# Substitutions in a minibinder against a family 9 glycosyltransferase

The target is a glycosyltransferase family 9 protein from Limnobaculum xujianqingii.

Target sequence: MHPGASSAERCWPIESFAIVATQILNKFPDIDIELLGGAGEIERNNQLIQLLLPFSERVINSAGKTNLKQLVEKIASLQCLIVGDTGPLHIAIAVKTPTVVMFRGMKHAAGTRPLQDLALHKVLIAEEGADLSSIKPDDILKEVYEIISSE

Starting binder sequence: MRNFEVFNDRELERELEEVARLAEEKVPPERRIEARMYVLHARFSFMVYRILQDEEQRQRFIRLLEEVYRFLAQ

Predicted structure:
Amino acid sequence: MHPGASSAERCWPIESFAIVATQILNKFPDIDIELLGGAGEIERNNQLIQLLLPFSERVINSAGKTNLKQLVEKIASLQCLIVGDTGPLHIAIAVKTPTVVMFRGMKHAAGTRPLQDLALHKVLIAEEGADLSSIKPDDILKEVYEIISSE
Amino acid sequence: MRNFEVFNDRELERELEEVARLAEEKVPPERRIEARMYVLHARFSFMVYRILQDEEQRQRFIRLLEEVYRFLAQ
């Protein structure tokens, strides 16, 4: 899971990530959650972990802890990446890691959407002019369940 | 289409830069956003190949490079 905190106004709310994470952790006892990001996302990921404390042993904050090679290897190991329009999306596409990806609108999606292995990458697009919060936790969860269930 | 399978990494990188140049210089404006998207994906695919240095990633990059050239030839 990558909260995508490069800009606060472009981020999906941490409360929404917390809802998704909680539902996944409850439904799939063998799944752990890893929070990705650079050093700039450490604080945001710590805030998210505070919302997930009942699951603290199953949630790992990896922000700021990987070089590029380690990040690529980490993403390649994931069952699913929940991500915005950021570099980790494109790494996941290259290594065939399934994604649920959020775009801020059709203009953003037109320039960066997945081109390969389209069955692996579930695209959700916020309404033009709306922020990412218009994408609801249940929209993400539906796609995550499809990915994980297909194993 | 050129046989990229026999190219070394430096030659593959030159081809990547060539398609990036073509996307900016030879594609009509109405197709340029999509051309840039193809190039973006090829750049990340090459980066991942160079990091992992395995044959599967090399083949994925080559296939994507071929798709970029096919797109540009339209």
């Amino acid at each position: 899971m990558h909260p995508g905190a490069s800009s606060a106004e472009r981020c999906w709310p941490i409360e929404s990530f917390a809802i998704v994470a909680t539902q996944i952790l409850n439904k799939f006892p063998d799944i752990d959650i890893e929070l990705l990001g650079g050093a700039g996302e450490i604080e945001r990921n710590n805030q998210l972990i505070q919302l997930l404390l009942p699951f603290s042993e199953r949630v790992i904050n990896s922000a700021g802890k990987t070089n590029l090679k380690q990040l690529v290897e980490k993403i390649a190991s994931l069952q699913c990446l929940i991500v915005g329009d950021t570099g980790p999306l494109h790494i996941a596409i290259a290594v065939k890691t399934p994604t649920v990806v959020m775009f801020r609108g059709m203009k953003h999606a037109a320039g960066t959407r997945p081109l390969q292995d389209l069955a692996l990458h579930k695209v959700l697009i916020a309404e033009e002019g709306a922020d990412l919060s218009s994408i609801k936790p249940d929209d993400i969860l539906k796609e995550v369940y499809e990915i994980i269930s297909s194993e | 289409m050129r046989n990229f399978e026999v190219f070394n990494d430096r030659e593959l990188e030159r081809e990547l830069e060539e398609v990036a140049r073509l996307a900016e210089e030879k594609v009509p404006p109405e197709r340029r956003i999509e051309a840039r998207m193809y190039v973006l994906h090829a750049r990340f695919s090459f980066m991942v190949y160079r990091i992992l240095q395995d044959e599967e990633q090399r083949q994925r990059f080559i296939r994507l490079l071929e798709e970029v050239y096919r797109f540009l030839a339209q």

All structures here, and every gain, loss or lack of change, are computed rather than measured.

## Contacts with the target's 113–117 loop

Step 1 makes L64I in binder helix 3, where Leu64 rests against target Gln116. The variant ranks worse than the starting design and cannot be placed confidently on the target. Isoleucine branches near the backbone, which may suit this helical site less well.

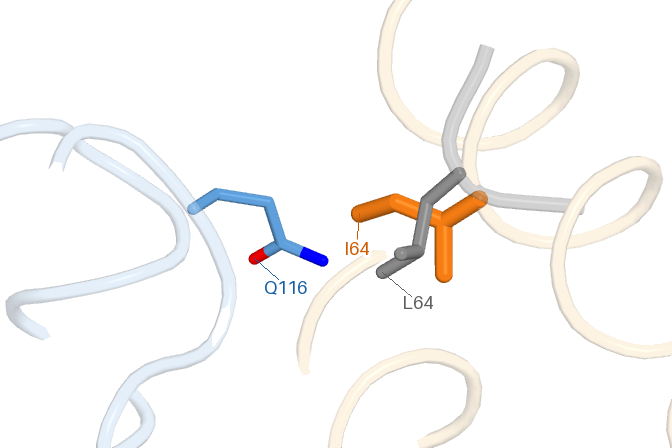
L64I beside target Gln116, with the old side chain in gray, the new one in orange and target residues in blue. These views use one predicted model apiece and draw its polar contacts as dashes; some don't hold up in repeat predictions, and the text doesn't count them.

Step 2 makes H41E in helix 2, replacing a histidine that contacts target Ile93 and Leu115 and hydrogen-bonds to the backbone of target Arg113. The substitution is predicted to be deleterious. No reliable binding mode emerges, possibly because a carboxylate is costly to bury between nonpolar side chains.

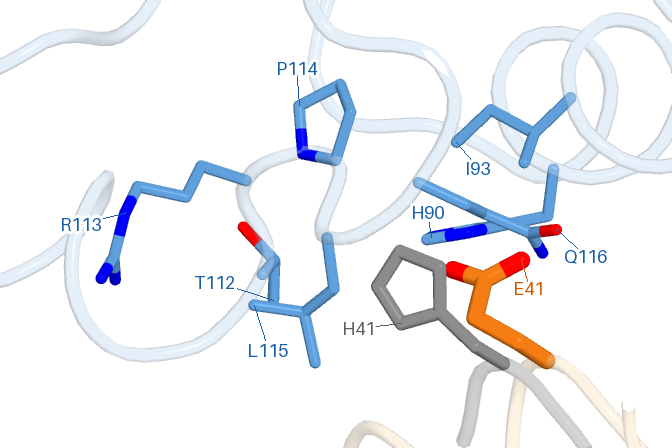
H41E among target Ile93, Arg113 and Leu115.

Step 3, R60K, alters a helix 3 arginine that hydrogen-bonds to the target backbone at Ile93 and Ala94, lies against the like-charged target Lys96 and forms a salt bridge with target Asp117. Lysine comes out behind in the prediction, and the binder's placement is uncertain. Charge alone probably cannot replace arginine's spread of hydrogen-bond donors.

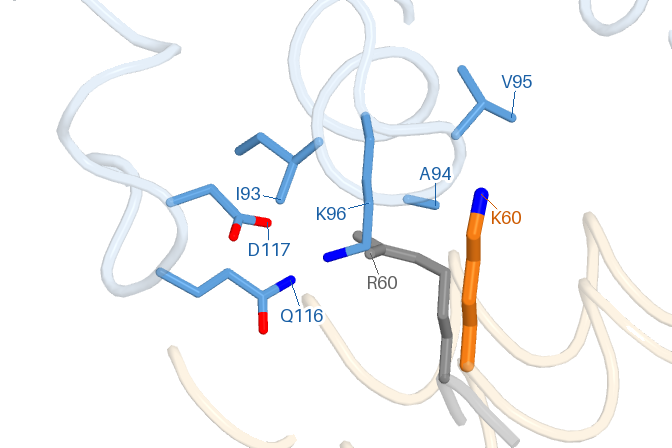
R60K with target Ile93, Ala94, Lys96 and Asp117.

In step 4, Y38F removes the hydroxyl from a helix 2 ring lying on target Leu115. This is expected to hurt. Phenylalanine keeps the contact and binder Val48 gains one with target Val72, so the contacts do not explain the decline.

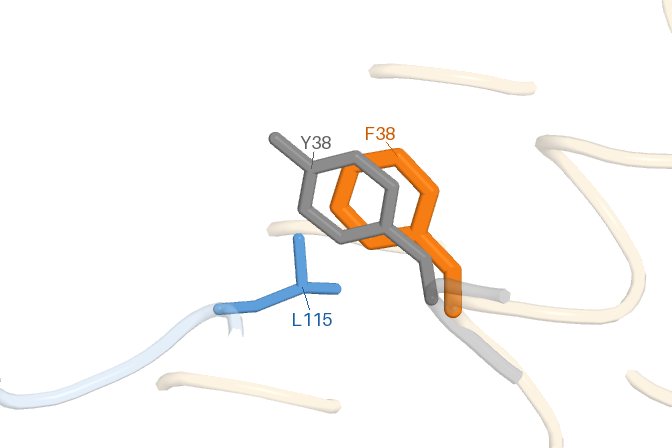
Y38F next to target Leu115.

## The binding face of helix 2

Step 5 applies I33R/F44Y/E67Q to the starting design. Binder Ile33 grazes target Ala110 and Gly111, Phe44 lies against target Gly87 and His90, and Glu67, in helix 3, has no lasting target contact. The combination ranks better and becomes the best design so far. Arg33 settles against target Gly111, Tyr44 adds target Ile91, and binder Val48 reaches target Val72, while Gln67 stays unengaged. The broader packing may account for the gain, but no single substitution can be credited.

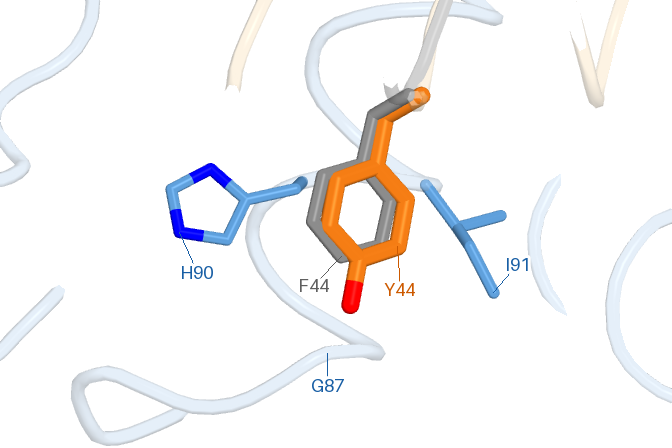
F44Y with target Gly87, His90 and Ile91.

Step 6 introduces H41L into this new design, where His41 touches target Ile93, Thr112 and Leu115 and bonds to the target's Arg113 backbone. The variant is predicted to bind much more weakly. Leucine retains only Ile93, and binder Arg60 loses its links to target Ile93, Gln116 and Asp117. Histidine thus appears to support a polar network beyond its own contacts.

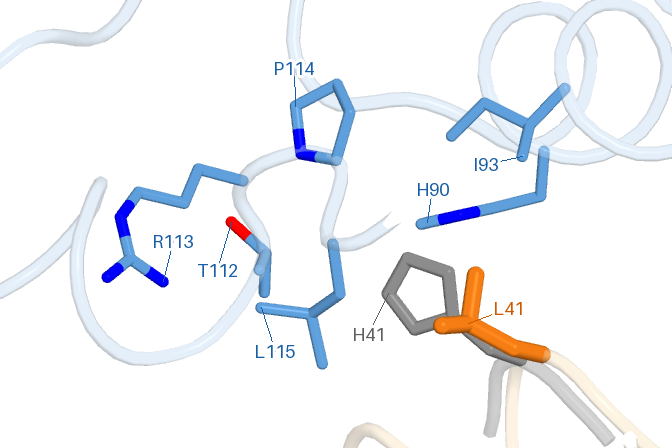
H41L among target Ile93, Thr112, Arg113 and Leu115.

Step 7, M47A, shortens a side chain that packs against target Leu68 and Ile91. It ranks far worse. Alanine makes no stable contact, and binder Leu40, Tyr44 and Val48 also lose some packing, suggesting that methionine helps seat the helix on this hydrophobic patch.

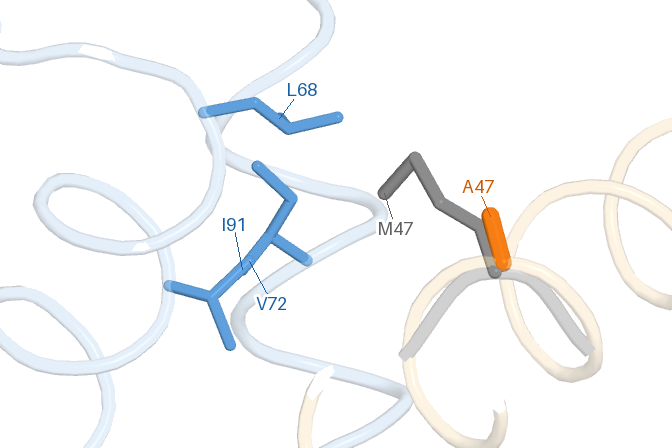
M47A facing target Leu68, Val72 and Ile91.

Step 8 makes Y38K at the ring resting on target Leu115. The substitution is predicted to be strongly deleterious. Lysine finds no steady partner, binder Arg33 leaves target Gly111, and binder His41 loses target Thr112 and its bond to target Arg113. A flexible, charged chain probably covers leucine poorly, loosening the hold on the loop.

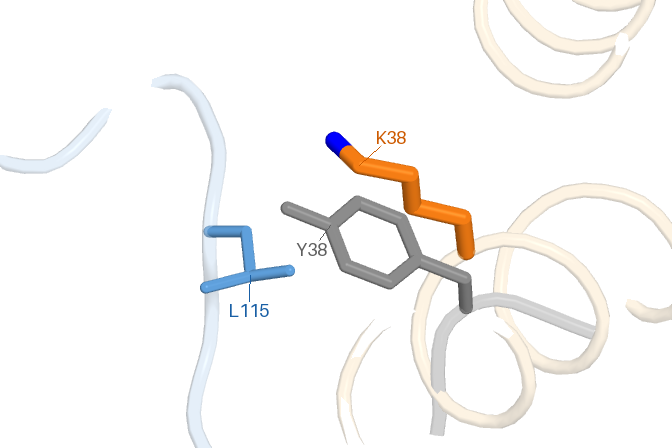
Y38K next to target Leu115.

Step 9, R33V/Y38N/H41Q, changes the residues lying on target Gly111 and Leu115, together with the histidine bonded to target Arg113. The design comes out far behind in the prediction. Val33 and Asn38 only brush the target. Gln41 keeps target Leu115 and bonds to target Gln116 instead of Arg113, while binder Arg60 loses its bond to target Ile93. Thinner packing is a plausible cause, though the individual effects cannot be separated.

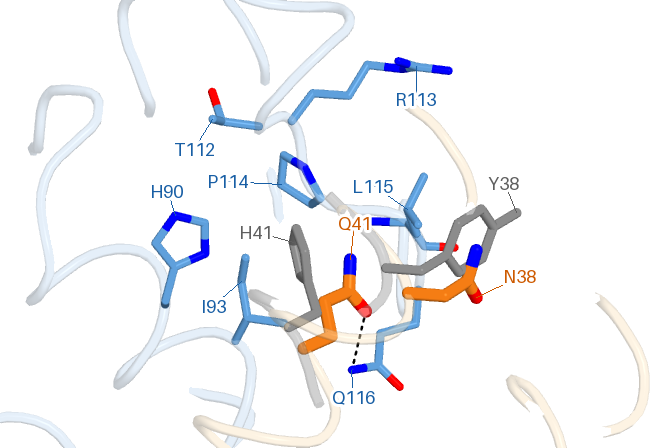
H41Q and Y38N with target Ile93, Arg113, Leu115 and Gln116.

Step 10, H41P/Y44F/L64I, replaces that same histidine, the tyrosine on target Gly87, His90 and Ile91, and the leucine on target Gln116. It ranks far worse, with no dependable model of the complex. Proline could distort helix 2, but L64I was already unfavorable alone, so the cause may be shared.

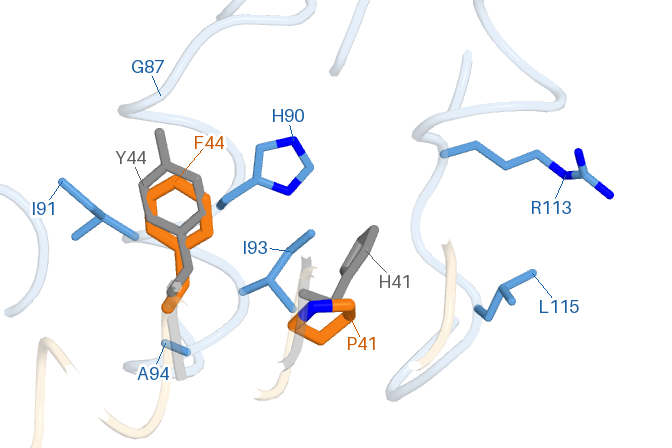
Y44F and H41P with target Gly87, His90, Ile91, Arg113 and Leu115.

Step 11 makes R33D/M47W/L52F. Binder Arg33 contacts target Gly111, Met47 contacts target Leu68 and Ile91, and Leu52 contacts target Val72. The set is expected to hurt considerably, and no binding position is predicted with confidence. The larger rings may crowd the hydrophobic patch, or the charge reversal may interfere.

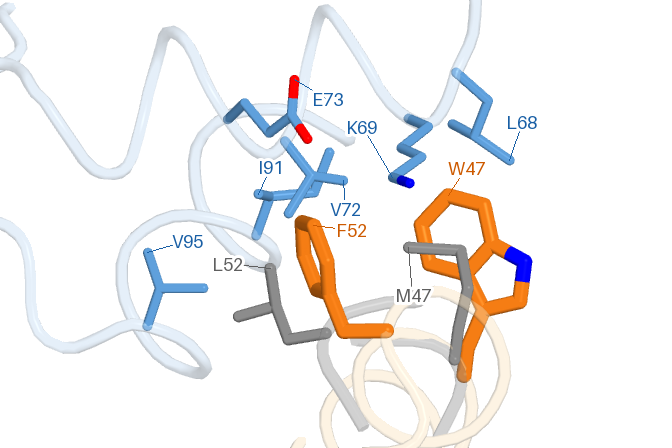
L52F and M47W facing target Leu68, Val72 and Ile91.

## The target backbone around Ala94 and Arg113

Step 12, Q57M, replaces a helix 3 glutamine that hydrogen-bonds to the backbone of target Ala94. The substitution is predicted to be beneficial and is carried forward with those of step 5. Methionine gives up the bond and only skims target Ala94 and Val95, while binder Arg33 gains a bond to the backbone of target Lys107. The local contacts offer no clear explanation, although methionine's preference for helices might contribute.

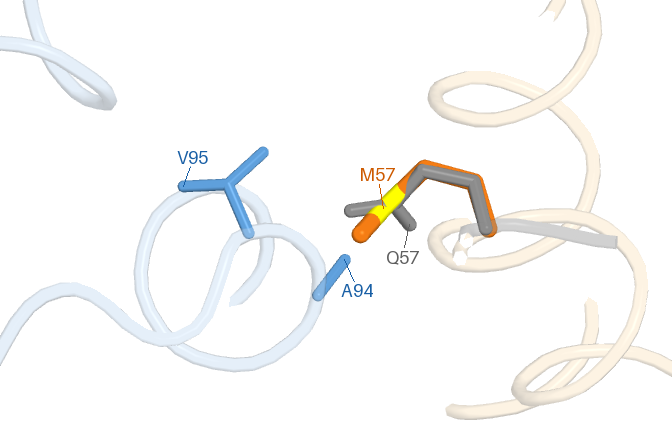
Q57M near target Ala94 and Val95.

Step 13 makes M37R in helix 2, where methionine lies across target Gly111, Thr112, Arg113 and Leu115. The variant is predicted to bind much more tightly and becomes the best design so far. Arg37 still packs against Gly111 and Arg113, and now hydrogen-bonds to the target backbone at Arg113 and Pro114. Binder His41 adds contact with target Pro114 and a bond to the target's Leu115 backbone. These bonds probably outweigh both the lost packing and the nearby positive charge of Arg113.

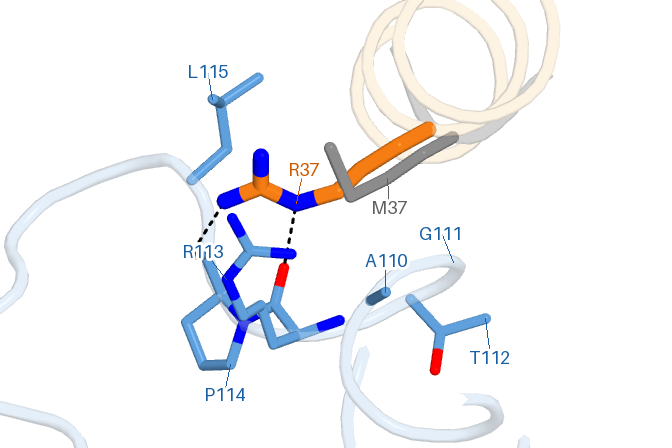
M37R along target Gly111, Thr112, Arg113, Pro114 and Leu115.

Step 14 applies E34R/L40Y/R60Q. Binder Glu34 lightly touches target Ala110 and Arg113, Leu40 sits on target His90 and Thr112, and Arg60 engages target Ile93, Ala94, Lys96 and Asp117. The result ranks far worse. Arg34 has no steady contact, and Tyr40 adds a hydrogen bond to His90. Gln60 keeps Ala94 and Lys96 but loses the Ile93 bond and the salt bridge, and binder Arg33 and His41 shed some packing. The losses may exceed the gains, though no substitution is isolated.

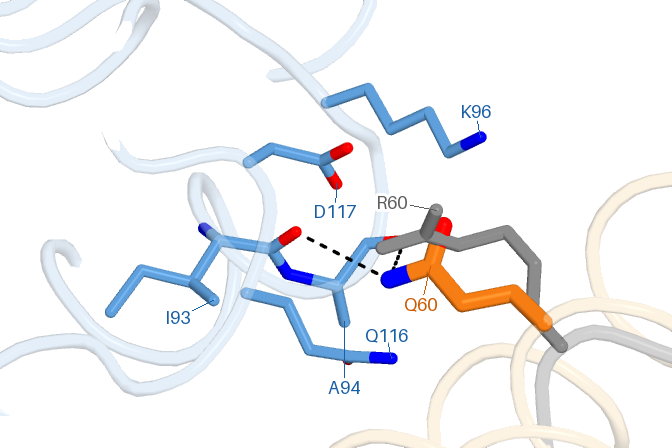
R60Q with target Ile93, Ala94, Lys96 and Asp117.

## The surface around target His90 and the flank of binder helix 3

In step 15, Y44Q removes the ring that spans target Gly87, His90 and Ile91. The variant falls far behind in the prediction. Glutamine holds only His90. Binder Met47 loses target Leu68, and binder His41 loses target Ile93 and trades its bond to target Leu115 for one to target Thr112. A narrow polar chain seems unable to replace the ring's broad surface.

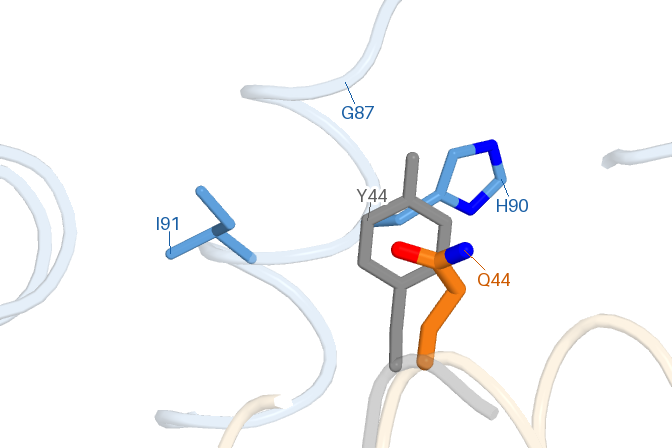
Y44Q with target Gly87, His90 and Ile91.

Step 16, Y44E, puts an acid in place of the same ring. It too is predicted to be strongly deleterious. Again only target His90 remains in contact, binder His41 shifts as in step 15, and binder Met47 loses target Ile91. The similar outcome with neutral glutamine points to lost packing more than to charge.

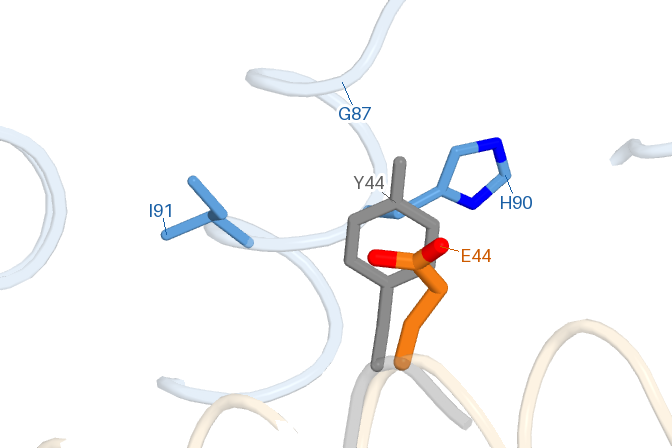
Y44E with target Gly87, His90 and Ile91.

Step 17, L64V, shortens the residue lying on target Gln116. It ranks worse. Valine keeps that contact and some new ones appear elsewhere, but binder His41 loses target Ile93 and its bond to target Leu115. Like isoleucine, valine is β-branched, so a poorer fit in helix 3 could explain both results.

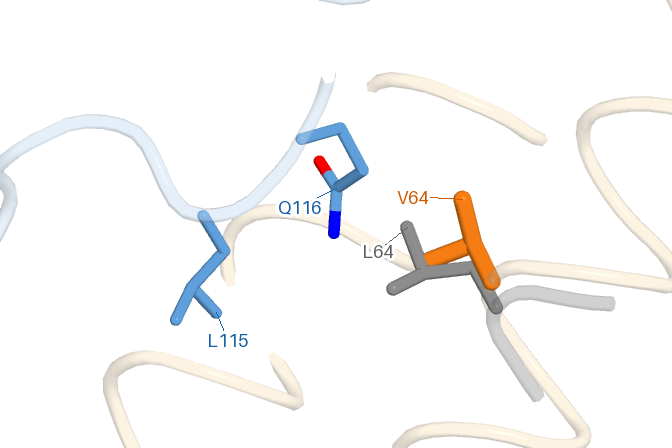
L64V beside target Leu115 and Gln116.

Step 18, E56G, removes a helix 3 side chain that only grazes target Lys96. The substitution is predicted to be roughly neutral and is not kept. Glycine makes no lasting contact, suggesting that the marginal pairing of charges contributes little.

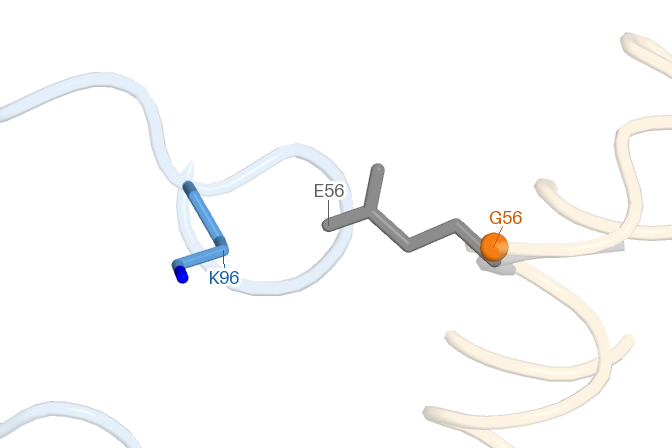
E56G near target Lys96.

Step 19 makes Y44T at the tyrosine covering target Gly87, His90 and Ile91. The variant is predicted to bind far more weakly. Threonine retains His90 and Ile91 but misses Gly87. Binder His41 loses its bond to target Leu115, although binder Arg60 gains one to target Gln116. Every nonaromatic replacement at position 44 loses Gly87, which suggests that the ring's reach matters.

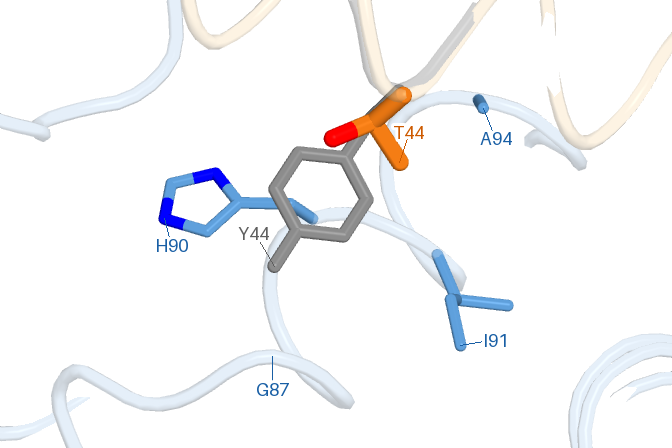
Y44T with target Gly87, His90, Ile91 and Ala94.

## The interface as a whole

The best design overall comes from step 13 and carries I33R/M37R/F44Y/Q57M/E67Q. It ranks far better than the start, and its interface is predicted with confidence.

Final binder sequence: MRNFEVFNDRELERELEEVARLAEEKVPPERRREARRYVLHARYSFMVYRILQDEEMRQRFIRLLEQVYRFLAQ

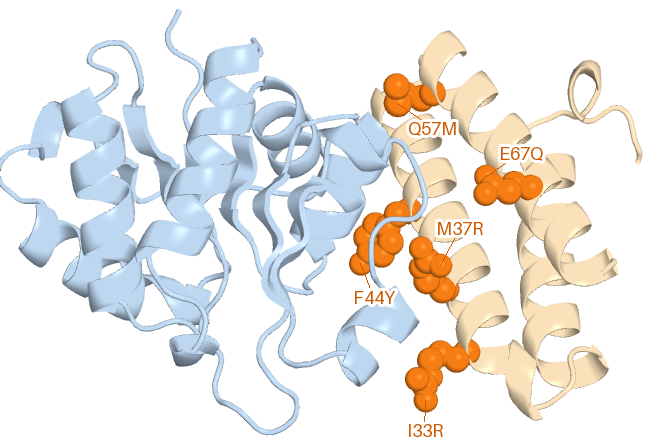
The final complex, with the target in pale blue, the binder in pale orange and side chains that differ from the start as orange spheres.

The predictions favor a binder that combines hydrogen bonds to the target backbone with hydrophobic packing. Along the target's Arg113–Leu115 stretch, they prefer arginine at binder position 37 and histidine at 41 for backbone bonding, with tyrosine at 38 covering Leu115. Position 44 is best served by an aromatic ring across target Gly87, His90 and Ile91, and position 47 by a long nonpolar chain reaching target Leu68 and Ile91. Binder Arg33, Leu40, Val48, Ile51 and Leu52 complete this face, though none is varied alone. In helix 3, the predictions favor arginine at 60 to join the target backbone and Asp117, leucine at 64 and, for less evident reasons, methionine at 57.

They disfavor replacing binder His41 or Arg60, removing the rings at 38 and 44, truncating Met47 and placing β-branched residues at 64. Even conservative exchanges such as R60K and Y38F are expected to hurt.